Side-chain substitutions in a minibinder against glutamyl-tRNA amidotransferase

The surface that the binder covered on its target, a glutamyl-tRNA amidotransferase sequence from Succinivibrionaceae, was almost entirely helical. Lysines, arginines and acidic residues lay across it, interspersed with leucines, serines and other uncharged side chains.

The target sequence, which may be a single domain of the protein, was: MSLREDLNVRIKESMLAKNKERTSALRLLLSEIKKVEVDQRITLDDSQIIAIVTKMVKQREESAAQYEAAGREELAQGEKFEISVLQEFLPAQMSEAEVDELIAKALSETGASGMKDMSKVMSFVKPLATGRTDMGSLSKKIKDALNK

The starting minibinder, 87 residues long, was: MTLEEILRAKRIAESLFRNADFSKYRAIEVEGFRVYIDRNDDELMVEVVAKNGDFVDFVLDEDGTLAITVRILEYPGYFEIPFDPNR

All structures and binding outcomes described here were predicted by computer, and none was measured.

The binder faced the target with a series of β-strands and their connecting loops. Each candidate carried one substitution and was compared with the parent sequence, meaning the best design up to that point.

The first candidate changed Y to Q at position 78 and was predicted to bind more weakly. In the parent, this tyrosine on strand 6 rested against the target's S24. The variant could not be placed on the target with confidence, so the glutamine's contacts were unknown, but a narrow, flexible amide may have been a poor replacement for the broad face of a ring.

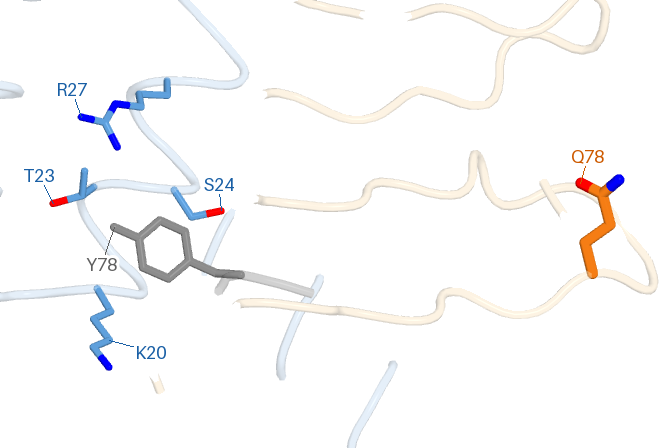
Y to Q at position 78, laid onto the parent's pose, with the old side chain in gray, the new one in orange and the target's K20, T23, S24 and R27 in blue. Each close-up shows one of several predicted models, with close polar atoms joined by dashes; some don't hold up in repeat predictions, and the text doesn't count them.

Changing R to M at position 34, on strand 2, was predicted to impair binding. The arginine had formed a salt bridge with the target's D39. Methionine is also long but carries no charge, so loss of that pairing was the likely cause, although no reliable structure of the new complex emerged.

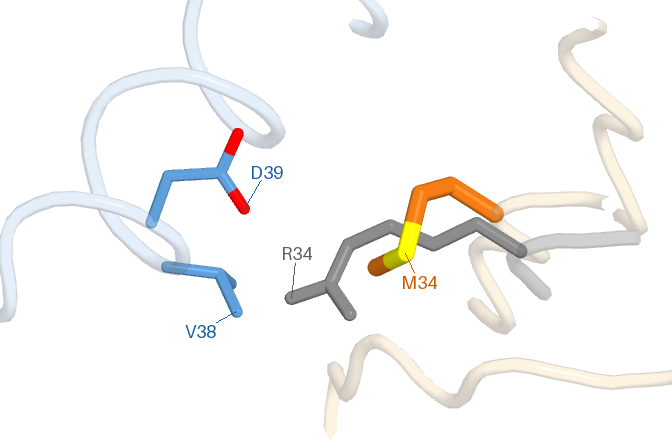
R to M at position 34, beside the target's V38 and D39.

A candidate with R to E at position 34 was also predicted to bind more weakly than the parent. Its placement was uncertain, but the substitution would have set a negative charge opposite the target's D39. Taken together, the neutral and acidic replacements suggested that this site favored a positive side chain.

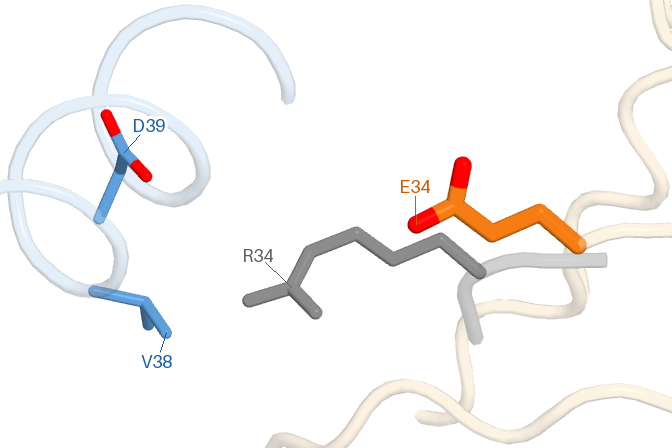
R to E at position 34, with the target's V38 and D39.

On strand 3, substituting E to F at position 47 was predicted to weaken binding. The glutamate had hydrogen-bonded to the target's S31 and lain along K35, with which it formed a salt bridge. Phenylalanine can make neither polar interaction, and its bulk may have fitted poorly. There was no dependable model of the variant to separate these explanations.

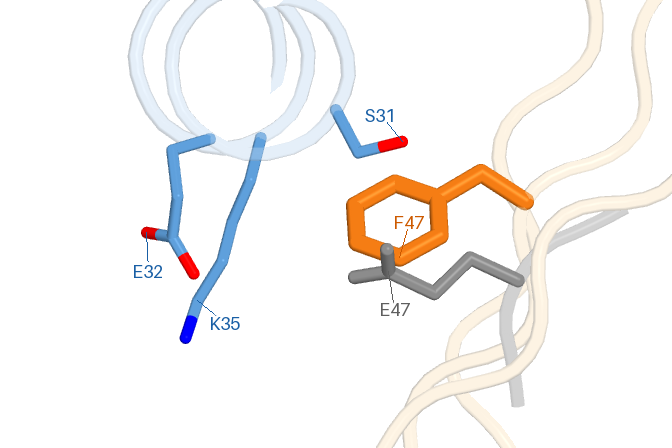
E to F at position 47, near the target's S31, E32 and K35.

The substitution of R to S at position 71, on strand 5, was predicted to impair binding. The arginine had sat close to the like charge of the target's R60, but it also made salt bridges with E79 and E82. The variant's binding geometry was unresolved. A short, neutral serine would have removed attraction and repulsion together, and the attraction apparently mattered more.

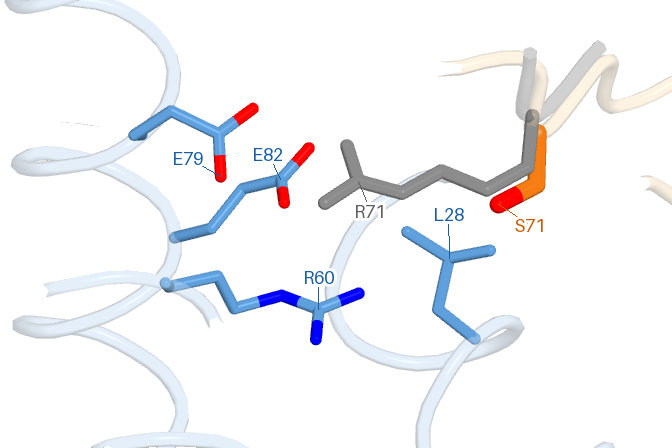
R to S at position 71, among the target's L28, R60, E79 and E82.

With V to E at position 49, on strand 3, the binder was predicted to bind more weakly. The valine had only grazed the target's K35. A glutamate might in principle have paired with that lysine, but no trustworthy arrangement of the complex was found, and the slight original contact did not explain the result.

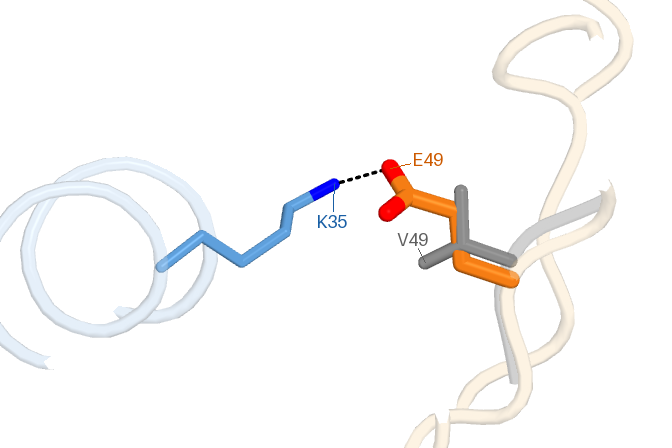
V to E at position 49, next to the target's K35.

Changing Y to M at position 36 was predicted to weaken binding. From strand 2, the tyrosine had lain across the target's K35, V38 and D39 and formed a hydrogen bond with D39. The methionine's contacts could not be established. It probably fell short because tyrosine combines a flat packing surface with a hydroxyl group, and methionine has neither.

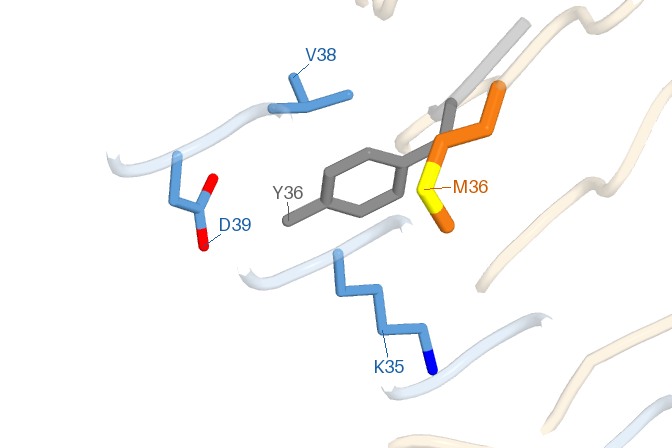
Y to M at position 36, with the target's K35, V38 and D39.

Further along strand 2, R to Q at position 39 was predicted to impair binding. The binder's arginine had made only glancing contact with the target's K34, and the variant had no well-defined position on the target. The contacts offered no clear reason for this outcome.

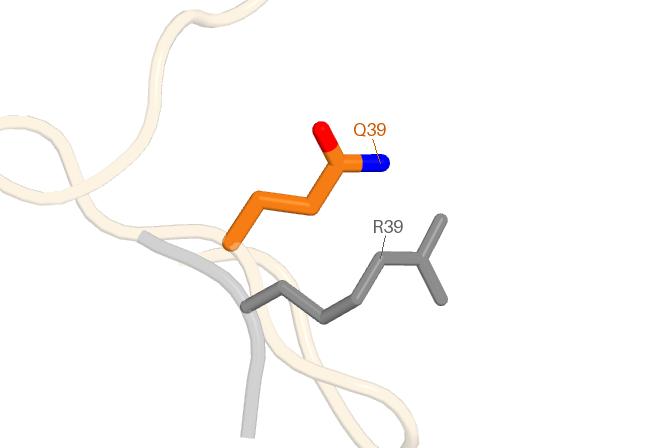
R to Q at position 39, with no target residue close enough to be drawn.

The candidate carrying V to S at position 59 was predicted to bind more weakly. This valine on strand 4 had pressed against the target's R27, whose side chain offers a hydrocarbon stretch as well as a charged tip. The smaller, polar serine may have given up that packing, though the variant complex was too uncertain to show it.

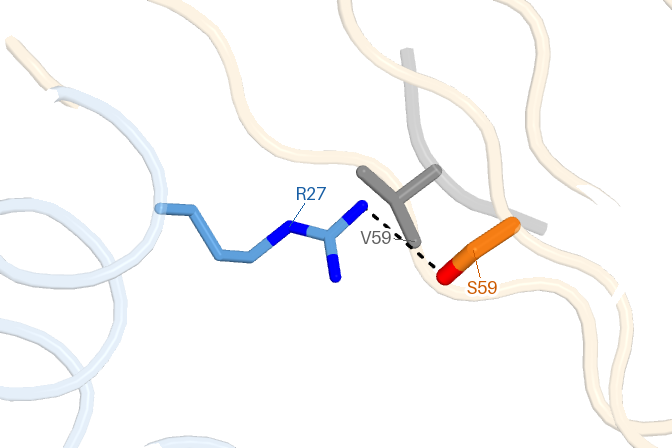
V to S at position 59, beside the target's R27.

A change of E to D at position 80, on strand 6, was predicted to weaken binding. The glutamate had lain against the target's K20. Aspartate keeps the charge but is shorter by a methylene group, which suggested that reach mattered here. No reliable placement was available to check that inference.

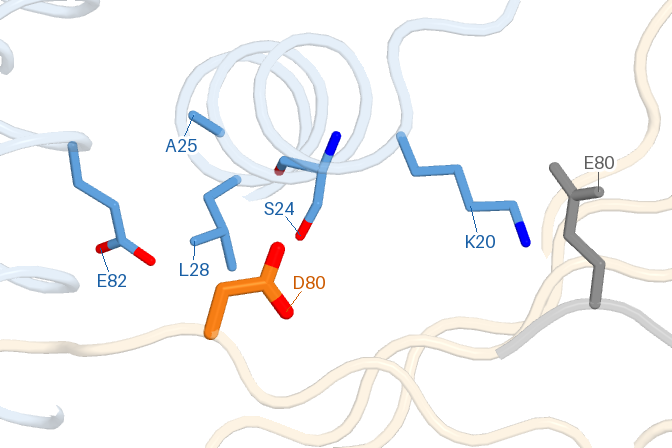
E to D at position 80, laid onto the parent's pose, with the target's K20, S24, A25, L28 and E82.

Substituting L to Y at position 73, in a loop, left predicted binding about the same. The leucine's backbone had hydrogen-bonded to the target's Y67. Tyrosine preserved that bond and added contact with the target's Q66, so the site had room for a ring, but the extra contact brought no clear benefit. The parent kept its leucine.

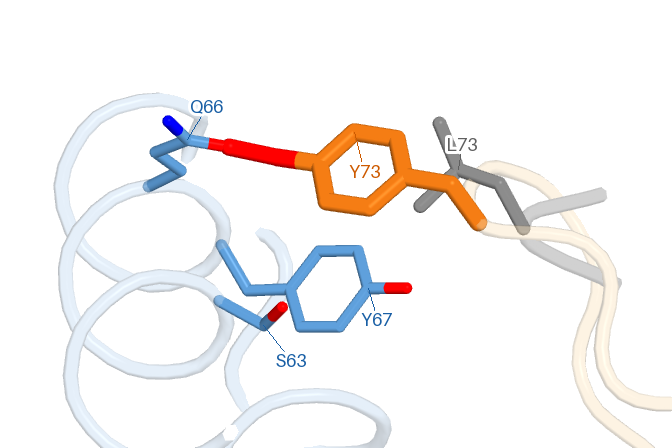
L to Y at position 73, near the target's S63, Q66 and Y67.

In the same loop, P to F at position 76 was predicted to impair binding. The proline had just brushed the target's L75, and where the phenylalanine would sit remained unclear. So light a contact explained little, although proline restricts the backbone and may have helped to shape the loop.

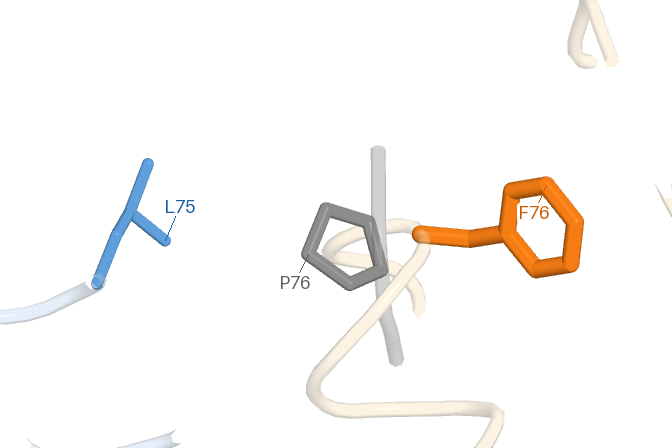
P to F at position 76, laid onto the parent's pose beside the target's L75.

The candidate with D to L at position 38, on strand 2, was predicted to bind far more tightly. The aspartate had rested against the target's K34 and formed a salt bridge with it. Leucine gave up the bridge but fitted against both K34 and S31. Elsewhere, the binder's Y25 and the backbone of its R39 gained hydrogen bonds to K34, and its M45 settled against S31. A nonpolar side chain probably let the surfaces meet more closely without the cost of stripping water from a carboxylate, while other groups satisfied the lysine. This candidate became the parent sequence.

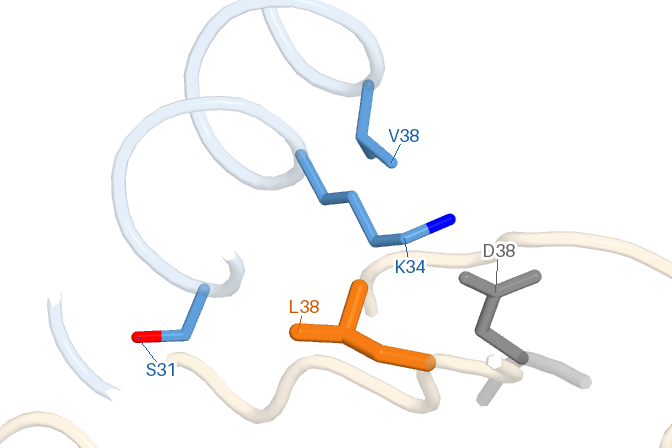
D to L at position 38, with the target's S31, K34 and V38.

In that background, V to E at position 59 was predicted to weaken binding greatly. The valine had been in contact with the target's R27, and although glutamate offered an opposite charge, the variant could not be positioned reliably. Like the serine result, this suggested that the site needed nonpolar packing against the arginine.

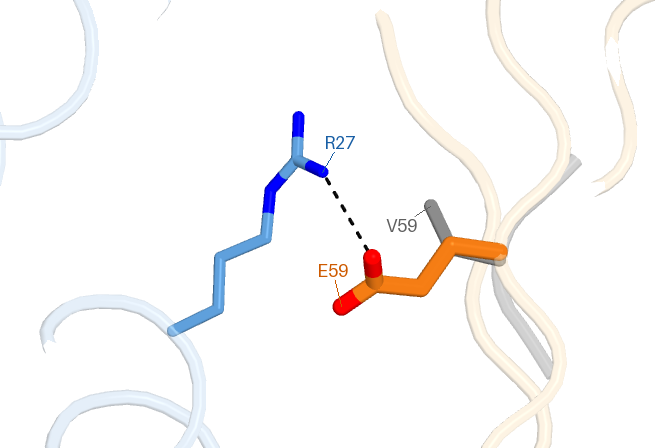
V to E at position 59, next to the target's R27.

With R to V at position 71, the binder was predicted to bind much more weakly. In the current parent, the arginine lay against the target's L28 and still bridged to E79 and E82 despite the nearby R60. The valine's contacts were undetermined, but it could not have kept those salt bridges. Both a small polar residue and a small nonpolar one had now fared worse, pointing to a need for arginine's length and charge.

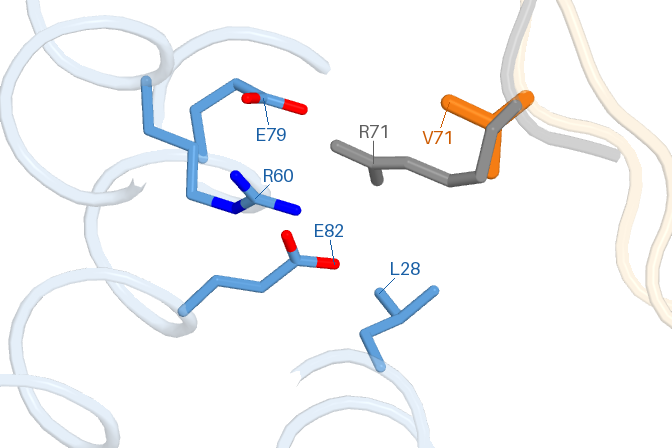
R to V at position 71, laid onto the parent's pose, with the target's L28, R60, E79 and E82.

Changing L to R at position 38 was predicted to impair binding. Arginine stayed against the target's K34 and replaced the leucine's packing at S31 with a hydrogen bond. The binder's D57 also gained a hydrogen bond to S31, and its T69 met the target's L28. However, the contacts that had arrived with leucine, from the binder's Y25 and R39 to K34 and from M45 to S31, were lost. Leucine had thus outperformed residues of either charge, plausibly because a compact nonpolar group better accommodated those neighboring interactions.

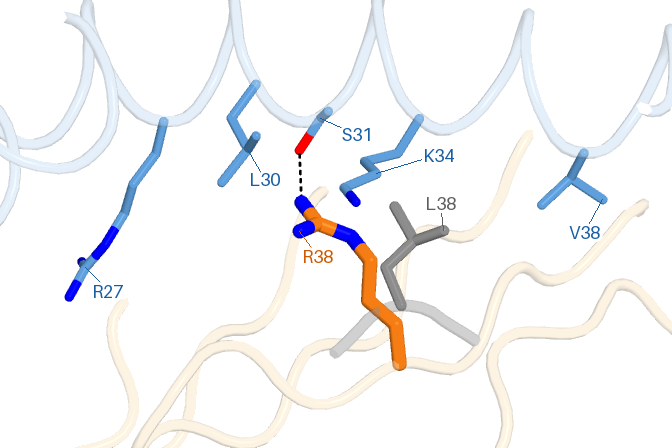
L to R at position 38, among the target's R27, L30, S31, K34 and V38.

The substitution of L to F at position 73 was predicted to strengthen binding. In this parent, leucine touched the target's Y67 in addition to making its backbone hydrogen bond. Phenylalanine kept both interactions and extended over the target's S63 and Q66, and this wider coverage probably accounted for the gain. Tyrosine had made no clear difference earlier, but it was tested before L38 was present, so either its hydroxyl or the different parent could have been responsible. F73 was carried forward with L38.

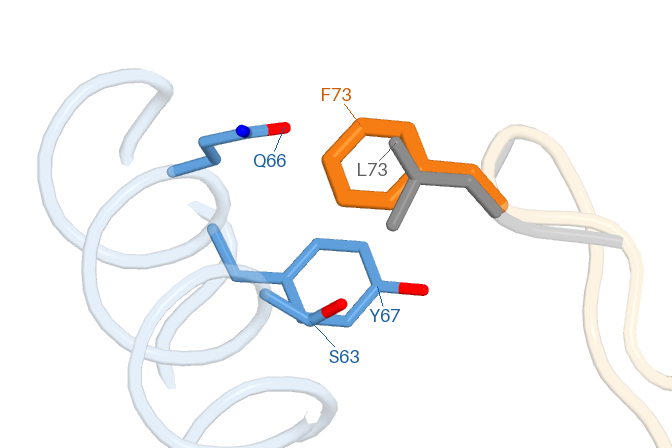
L to F at position 73, with the target's S63, Q66 and Y67.

A candidate with E to Q at position 47 was predicted to bind about as tightly as its parent. Glutamine remained against the target's K35, exchanged the salt bridge for a hydrogen bond and lost the bond to S31. Meanwhile, the binder's D57 and N40 gained hydrogen bonds to the target's S31 and N8, respectively, and its M45 contacted L30. These shifts may have offset the losses. Set beside the phenylalanine result, this suggested that polarity and shape mattered more here than charge. The parent retained E47.

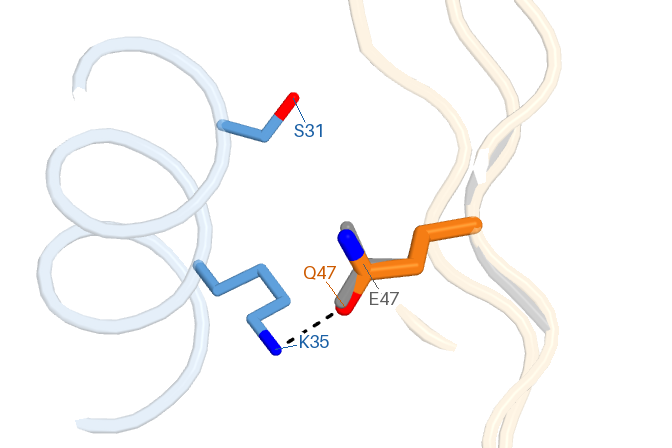
E to Q at position 47, beside the target's S31 and K35.

On strand 4, D to L at position 57 was predicted to improve binding. The aspartate had scarcely reached the target's L28 and S31, whereas leucine nestled against both and against R27 as well. The likely benefit came from replacing a charge that had no salt-bridge partner on the target with a nonpolar group that filled the space. The substitution was kept.

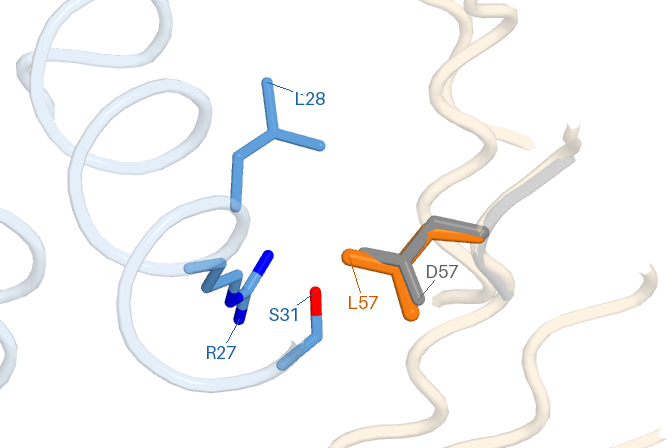
D to L at position 57, with the target's R27, L28 and S31.

The best design overall therefore combined D to L at position 38, L to F at position 73 and D to L at position 57. It was predicted to bind far more tightly than the starting binder, and its interface was modelled with confidence.

Its sequence was: MTLEEILRAKRIAESLFRNADFSKYRAIEVEGFRVYILRNDDELMVEVVAKNGDFVLFVLDEDGTLAITVRIFEYPGYFEIPFDPNR

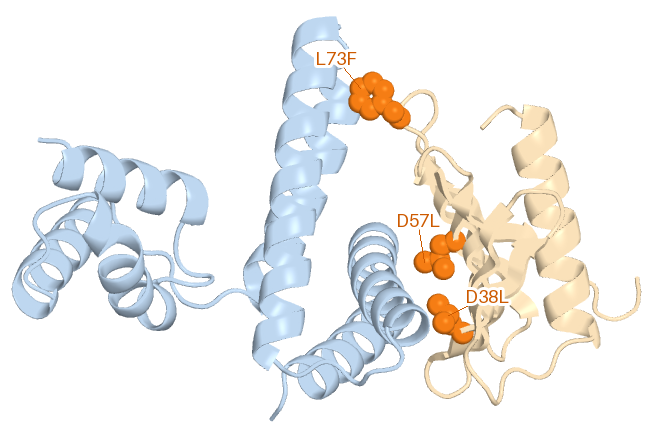
The whole final complex, with the target in pale blue, the binder in pale orange and the side chains that differ from the start as orange spheres.

For this target, the predictions favored nonpolar side chains against the helical stretch from R27 to K34, despite its positive charges. On the binder, that meant leucine at position 38, which gave the largest gain, leucine at 57 and valine at 59. They also favored aromatic rings around this patch, with the binder's Y36 against the target's K35, V38 and D39, its F73 against S63, Q66 and Y67, and its Y78 against K20 and S24.

Charge was favored where a long side chain reached a suitable partner. The binder's R34 paired with the target's D39, its R71 with E79 and E82, and its E80 with K20, while position 47 accepted either glutamate or glutamine beside K35. The predictions argued against shortening the side chains at 71 and 80, removing the positive charge at 34, or putting phenylalanine at 47. They also supported keeping the binder's R39, V49 and P76 over the replacements tried. Above all, they disfavored acidic residues at binder positions 38, 57 and 59, where close nonpolar packing was preferred even with a target lysine or arginine nearby.